Shaping a nanobody against a RelE/ParE family toxin

A tryptophan on a helix, with its broad two-ring side chain, is the most distinctive residue of the site considered here. It belongs to a type II toxin-antitoxin system RelE/ParE family toxin from Roseobacter sp. AzwK-3b, and the binder is a nanobody of 125 residues. All structures and binding effects described here are predicted by computer, not measured in a laboratory.

The target sequence, possibly one domain of the protein, is: MSKTWRLTEKAEQSLYEIALWTFETFGPRQADAYEQDILVKLDDIASSIAHSQSCSILLGSDISEDVRFGRVGAHYLIYVELADSFVLLDVLHQSVDLPRRLAHVLGKTHI

The starting nanobody sequence is: QVQLVESGGGSVQAGGSLRLSCAASGYTSSIFAMGWFRQAPGKEREGVAALSTDRSLTYYADSVKGRFTVSLDNAKNTVYLQMNSLKPEDTALYYCAAFSYDSDDYSGNSPKRYWGQGTQVTVSA

Modelled complex:
């Protein structure tokens, strides 16, 4: 049984910004294809078949193993996995300093 | 901060060719895409061609497909636009763009957008 999932307000805004930039820069066909790639990855996460890693490998053991990141295209999906659902916290471009940005997303501001 | 310097604009007759260049300098290691946009008088700016720096994505507007070629020299952080079979409708100010994420900007997923000052292309009938 696949988990349900939801977006934080931040994750919704990030997806909107990614779609808008992709549309403006690479055209509507690429924006549509990329949105579908993201949706497929979210479905894979919901079905527990997605490859992902715990954010604790970057930020230390005081971060729950259920706070995870996985890759789609040029982005990382940052989410928390719960028993019957997951919550997408944010989406980050691969060119960012991932540990530093993850700390910011999770409220760890002193890295 | 990234600085973009365009060159190669000018006037040509319809059917002619021009090659635009745009060199990026400054903090260029975080640039993940570059491209060309244009704006004709009285019209909105439109995307012309773009590519990702790993070259996995390339884009052309329908109006320029088959006539224009975008390319990138990653070693020099320079994007080129080869414009062949030019038409009067291609007359516009052409802008180079570069896209990156600042390590210190935690607030969004819109890339930082750097623009050149533009280079004029004029195509006479």
């Amino acid at each position: 049984m696949s988990k349900t999932w939801r977006l934080t307000e931040k994750a919704e805004q990030s997806l909107y910004e990614i779609a808008l930039w992709t549309f403006e820069t690479f055209g509507p066909r690429q924006a549509d294809a990329y949105e579908q790639d993201i949706l497929v990855k979210l479905d894979d996460i919901a079905s527990s078949i997605a490859h992902s890693q715990s954010c604790s490998i970057l930020l230390g053991s005081d971060i729950s193993e259920d706070v995870r990141f996985g890759r789609v295209g040029a982005h990382y999906l940052i989410y928390v996995e719960l028993a019957d659902s997951f919550v997408l916290l944010d989406v980050l471009h691969q060119s960012v300093d991932l540990p530093r940005r993850l700390a910011h997303v999770l409220g760890k501001t002193h890295i | 901060q990234v600085q973009l310097v365009e060159s190669g604009g000018g006037s040509v007759q319809a059917g002619g060719s021009l090659r635009l260049s745009c060199a990026a300098s400054g903090y260029t290691s975080s640039i993940f895409a570059m491209g060309w946009f244009r704006q004709a008088p009285g019209k909105e700016r439109e995307g012309v061609a773009a590519l990702s720096t790993d070259r996995s994505l390339t884009y052309y507007a329908d109006s320029v497909k088959g006539r224009f070629t975008v390319s990138l020299d990653n070693a020099k952080n320079t994007v080129y636009l080869q414009m062949n079979s030019l038409k009067p409708e291609d007359t516009a100010l052409y802008y180079c763009a570069a896209f990156s994420y600042d390590s210190d900007d935690y607030s969004g997923n819109s890339p930082k957008r750097y623009w050149g000052q533009g280079t004029q292309v004029t195509v006479s009938a």

Residues are numbered sequentially along each chain, not by an antibody scheme. The tryptophan is W21, and in the starting model the binder's F32, A33, F99 and P111 gather around it. CDR2 covers the target's F26, while the long CDR3 reaches from K10 and S14 across to R100, R101 and H104. Each mutant is made from the best design so far, called the parent, and is compared with it.

The binder is first changed by S to H at position 110, a CDR3 serine that only grazes the target's E17. What follows for predicted binding is a large impairment. The mutant has no reliable docked arrangement, so its contacts are unknown. So light a contact does little to explain the loss, though the loop may lack room for a ring.

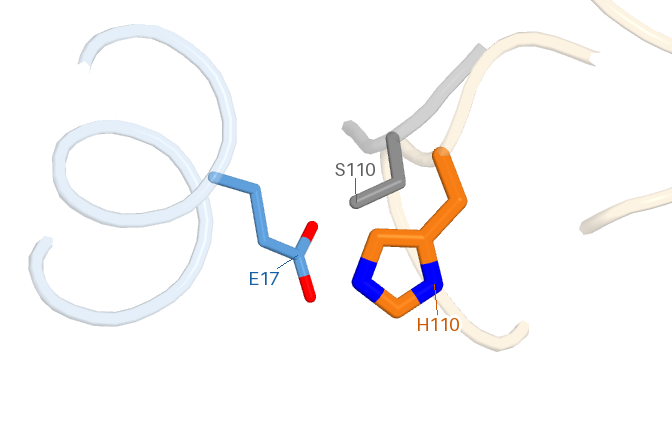
S to H at position 110 is shown near the target's E17, with the old side chain gray, the new one orange and target residues blue. The close-ups each come from a single predicted structure, whose polar contacts are dashed; some don't hold up in repeat predictions, and the text doesn't count them.

In CDR2, L57 rests against the target's F26, and the substitution is L to A at position 57. Essentially no effect on affinity is expected, and the parent is retained. Alanine still lies against F26, which suggests that a small nonpolar group can do the work of the longer leucine.

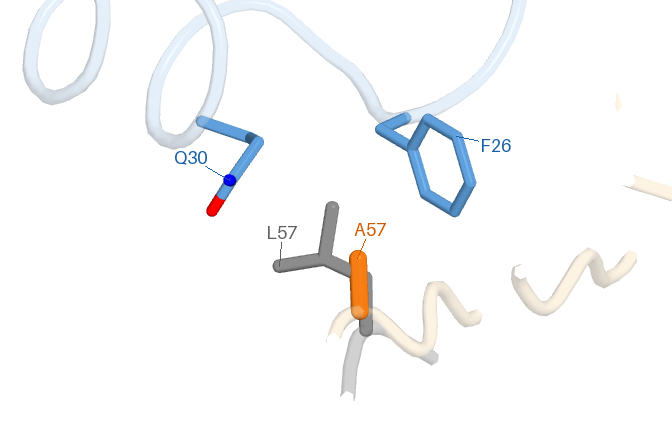
L to A at position 57 is shown with the target's F26 and Q30.

The CDR3 residue Y106 hydrogen-bonds to the target's R100 and lies against R100, R101 and H104. Grafting Y to H at position 106 onto the parent loosens its predicted grip. Histidine merely brushes R101, and the binder's S107 loses its backbone hydrogen bond to the target's K10. A polar imidazole, which can itself take up a positive charge, is probably a poor partner for this basic helix.

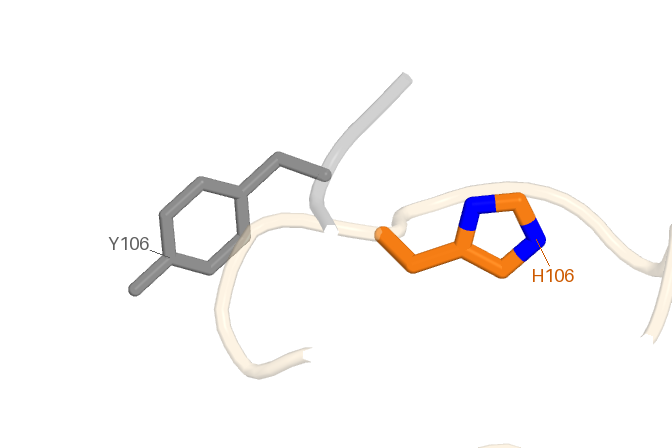
Y to H at position 106 is shown with the parent laid onto the new pose, and no target residue is near enough to be drawn.

The binder is next changed by Y to M at position 59, where the CDR2 tyrosine covers the target's F26 and G27. The computed result is a severe impairment of binding. No convincing complex emerges. Glycine leaves the target backbone exposed, and a flat ring plausibly covers that surface better than a flexible methionine.

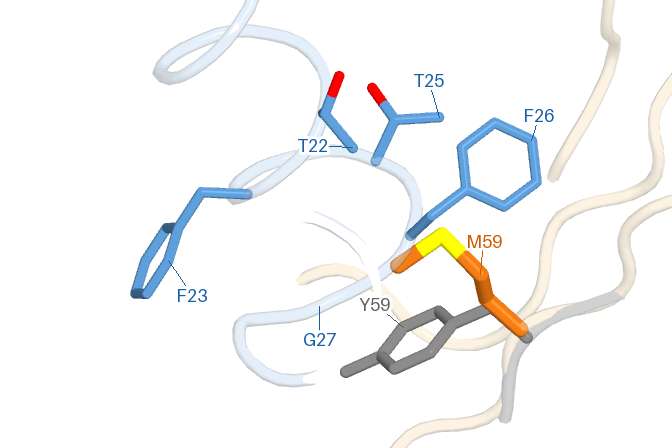
Y to M at position 59 is shown on the parent's pose, with target residues including T25, F26 and G27.

One mutant combines N to S at position 109 with P to L at position 111, both in CDR3. N109 hydrogen-bonds to the target's S14 and to the backbone of V91, makes a backbone hydrogen bond with E17, and touches I18. P111 sits against W21. The predicted effect on affinity is strongly detrimental, and the model cannot place the mutant with confidence. Proline both stiffens a loop and fits well against aromatic rings, so its loss is a plausible cause, but the substitutions are not separated.

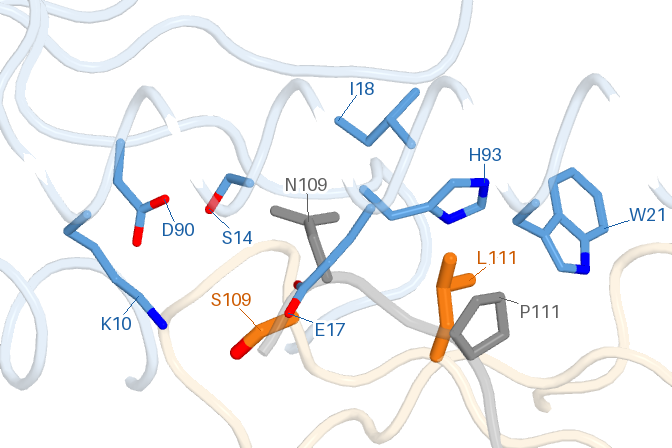
N to S at position 109 and P to L at position 111 are shown on the parent's pose, with target residues including S14, E17, I18 and W21.

Another pairing is Y to V at position 106 with N to S at position 109. These replace the tyrosine beside the target's R100, R101 and H104 and the asparagine beside S14, E17, I18 and V91. Grafting them onto the parent improves its predicted grip, and this mutant becomes the new parent.

V106 lies against the target's R100 and H104, and the binder's S107 now touches H104 too. S109 hydrogen-bonds to the target's K10 and S14 and nestles against Q13 and E17. Arginine has a nonpolar stem that may suit valine better than histidine, while a short hydroxyl side chain may let the loop settle among the polar residues. Neither substitution can claim the gain alone. Serine at 109 can evidently be accommodated, however, which strengthens the suspicion about the earlier loss of P111.

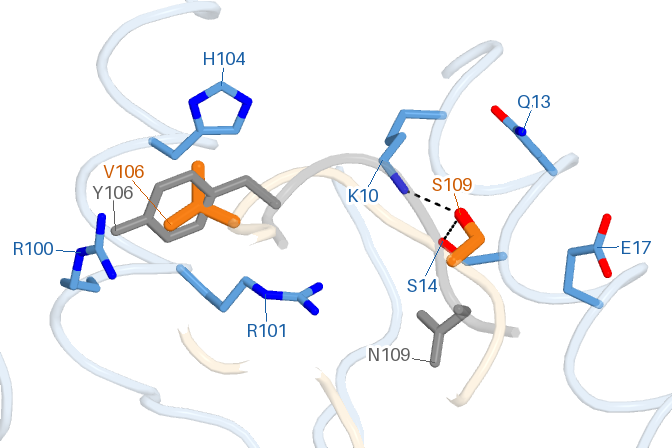
Y to V at position 106 and N to S at position 109 are shown with target residues including K10, S14, R100 and H104.

The binder is now changed by L to F at position 51, a CDR2 residue that scarcely reaches the target's F26. What follows for modelled binding is enhancement, and the substitution is carried into the parent. Phenylalanine has equally little contact with F26, so the contacts do not explain the gain. The ring may instead support CDR2 from within the nanobody.

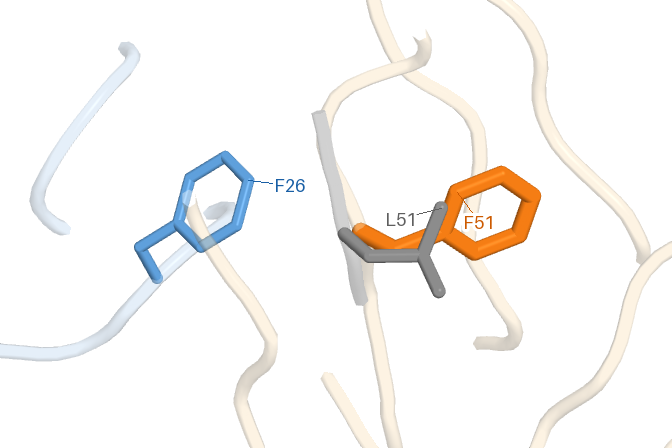
L to F at position 51 is shown with the target's F26.

The next mutant carries L to M at position 57 and D to Y at position 105. In the present parent, L57 touches the target's F26 and Q30, and D105 in CDR3 makes a backbone hydrogen bond with R101. The computed effect on affinity is detrimental.

M57 keeps the leucine's contacts, and Y105 keeps the backbone bond while reaching the target's V96. New hydrogen bonds form to the target's Q30, D90 and Q94. However, the binder's Y59 leaves T25, and its V106 loses both the packing on R100 and a backbone bond to R101. The interface appears to shift, with the new bonds failing to repay the losses.

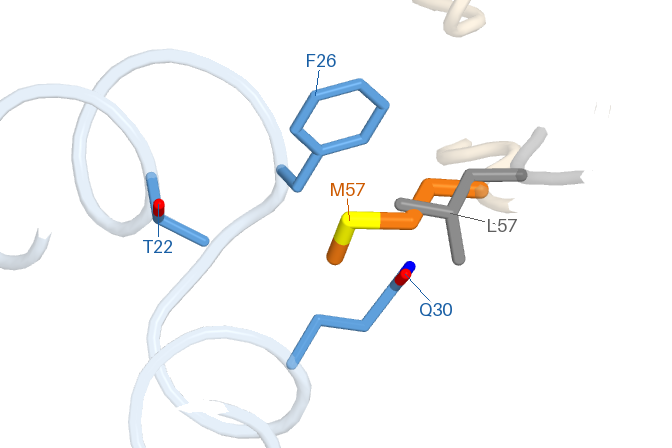
L to M at position 57 is shown with the target's T22, F26 and Q30.

F32 in CDR1 lies against the target's W21 and H93, while F51 only skims F26. Grafting F to Y at position 32 and F to L at position 51 onto the parent greatly loosens its predicted grip. No dependable binding geometry is found. Restoring leucine gives up the earlier gain, but the previous parent docked with that leucine, so the tyrosine probably adds harm. Its hydroxyl may have no room or partner there.

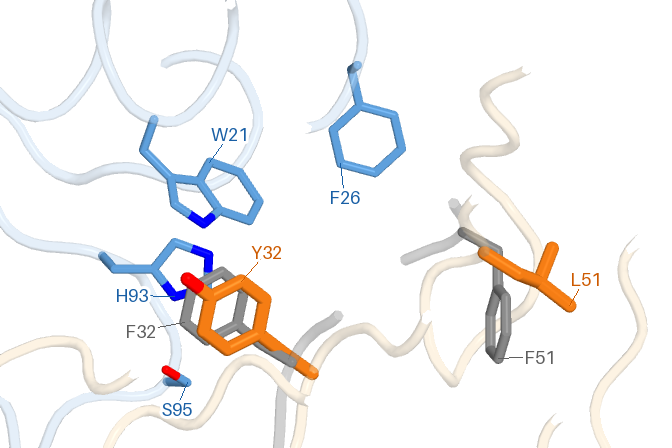
F to Y at position 32 and F to L at position 51 are shown on the parent's pose, with the target's W21, F26, H93 and S95.

The binder is then changed by A to W at position 33, where the CDR1 alanine's methyl group meets the target's W21. The predicted consequence for binding is a large impairment. The model settles on no trustworthy complex. A second indole probably cannot fit where a methyl group already touches the target's ring.

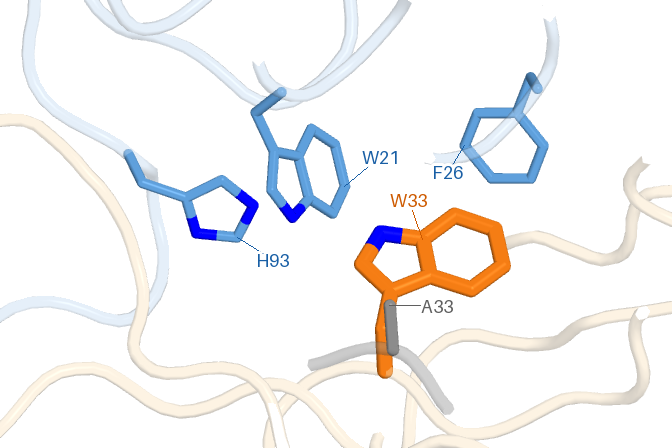
A to W at position 33 is shown with the target's W21, F26 and H93.

Another mutant joins F to N at position 51 with F to Y at position 99. F51 is marginal to the target's F26, whereas F99 in CDR3 presses on W21 and T25. The expected effect on affinity is strongly detrimental.

Both new residues keep the old contacts, and the binder's T58 gains a backbone hydrogen bond with the target's Q30. Yet the binder's A50 leaves T25, L57 leaves Q30, and the framework residue D62 loses a salt bridge with R29. Losses in and near CDR2 would fit a supporting role for F51, although the tyrosine may contribute.

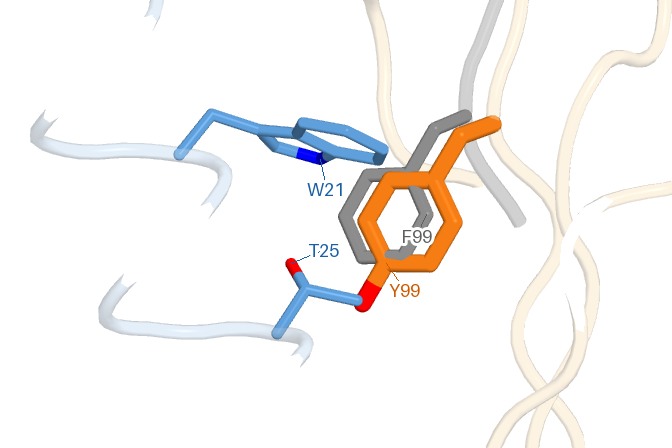
F to Y at position 99 is shown with the target's W21 and T25.

D to Y at position 105 is also tried alone, replacing the aspartate whose backbone bonds with the target's R101. Grafting it onto the parent markedly weakens the modelled grip.

Y105 again keeps that bond and reaches the target's V96, and the binder's S107 and G108 gain hydrogen bonds to D90, Q13 and S14. But the binder's V106 loses its hold on R100, R101 and H104. The bulky ring probably displaces its neighbour, and the substitution also removes a negative charge beside arginines. The contacts do not show why the predicted loss is milder when M57 is present.

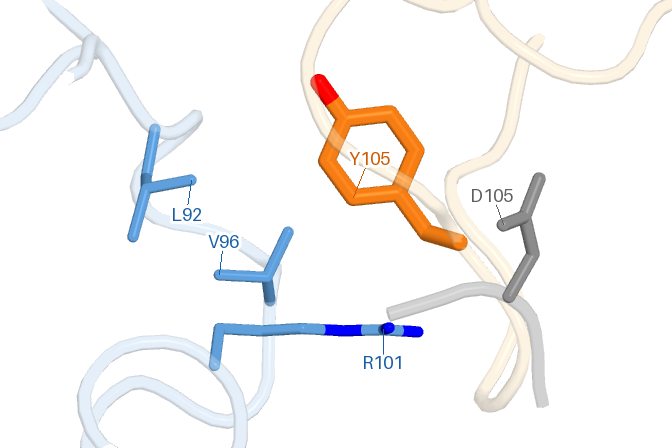
D to Y at position 105 is shown with the target's L92, V96 and R101.

The binder is changed by L to D at position 57, the leucine against the target's F26 and Q30. What follows for computed binding is a steep impairment. Aspartate hardly touches F26, although the binder's R55 gains contact with the target's A74. Since alanine was tolerated in the starting design, the likely trouble is not size but a carboxylate, which favors water over an aromatic surface.

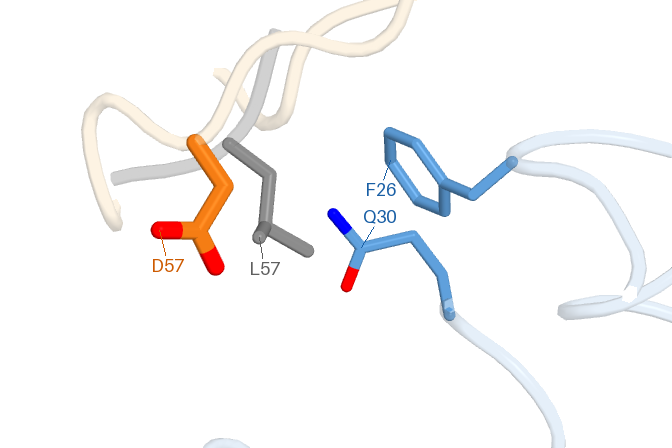
L to D at position 57 is shown with the target's F26 and Q30.

Within CDR3, Y101 lies against the target's H93 and V96, and S103 makes a backbone hydrogen bond with R100. The substitutions are Y to L at position 101 and S to F at position 103. Their predicted effect on affinity is highly detrimental, and the mutant's placement is uncertain. Losing one ring may spoil the packing, or adding the other may crowd the loop; this mutant cannot distinguish the two.

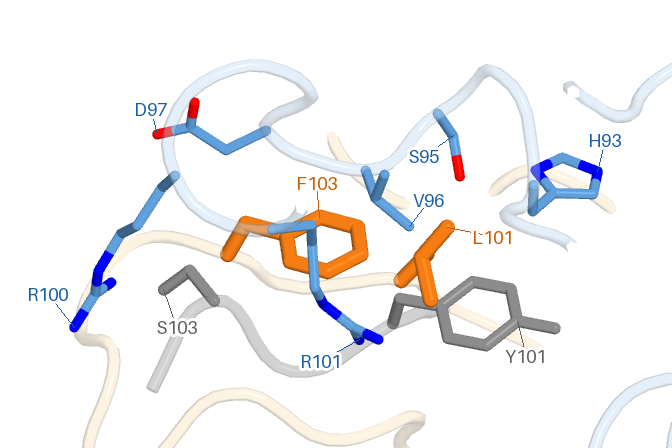
Y to L at position 101 and S to F at position 103 are shown on the parent's pose, with target residues including H93, V96 and R100.

The binder's F51 and D102 make only glancing contact with the target's F26 and R101, respectively. Grafting F to S at position 51 and D to Y at position 102 onto the parent sharply loosens its predicted grip. No credible docked structure results, and such slight contacts cannot account for that. Weaker support for CDR2 or the loss of an acid near R101 could be responsible.

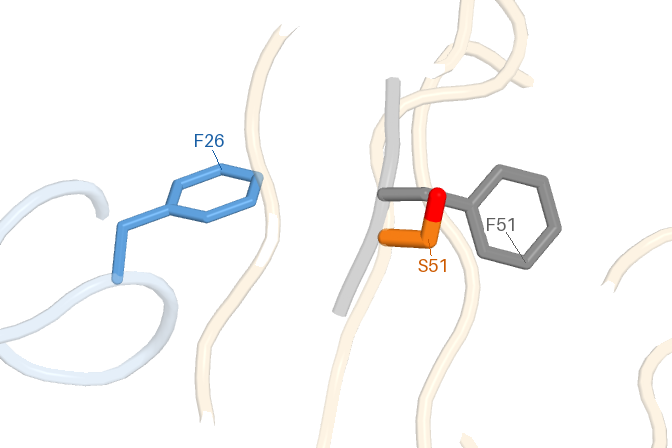
F to S at position 51 is shown with the target's F26.

The binder is changed by D to F at position 105 and P to I at position 111, replacing the aspartate bonded through the backbone to the target's R101 and the proline against W21. The predicted result is a large impairment of binding, with no reliable model of the complex. Both substitutions resemble earlier ones, a ring at 105 and a branched chain at 111, and either could be at fault.

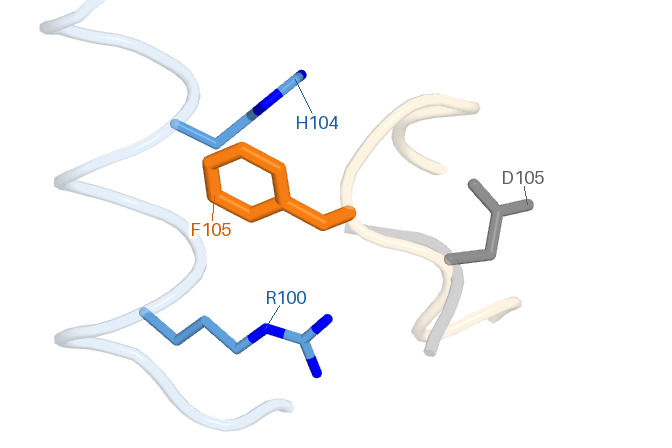
D to F at position 105 is shown with the target's R100 and H104.

The best design overall carries L to F at position 51, Y to V at position 106 and N to S at position 109. It is predicted to bind far better than the starting nanobody, though its modelled interface is only moderately certain.

Its sequence is: QVQLVESGGGSVQAGGSLRLSCAASGYTSSIFAMGWFRQAPGKEREGVAAFSTDRSLTYYADSVKGRFTVSLDNAKNTVYLQMNSLKPEDTALYYCAAFSYDSDDVSGSSPKRYWGQGTQVTVSA

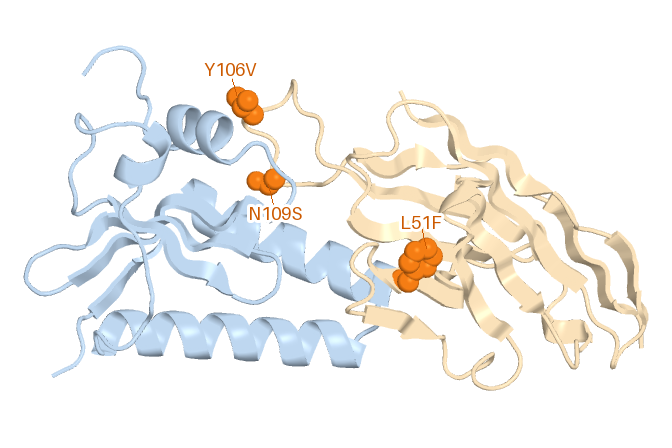
The whole final complex is shown with the target pale blue, the binder pale orange and the side chains that differ from the start as orange spheres.

For this target, the predictions favor a close, largely nonpolar fit around W21 and F26. Against W21, the binder needs a small residue at 33, and the best model retains phenylalanines at 32 and 99 and proline at 111, although some of these were varied only in pairs. Near F26, the predictions favor the tyrosine ring at 59 and a nonpolar side chain at 57, which can be small. Phenylalanine is preferred at 51 despite its slight contact.

On the target's charged and polar surfaces, they favor compact CDR3 residues: valine at 106 together with serine at 109, aspartate at 105 and serine at 110. The best model also keeps the binder's Y101 against H93 and V96, and salt bridges from its D62 and R113 to the target's R29 and E24. The predictions warn against bulky rings at 33 and 105, histidine at 106 or 110, methionine at 59 and an acid at 57, and against trading established packing for extra hydrogen bonds.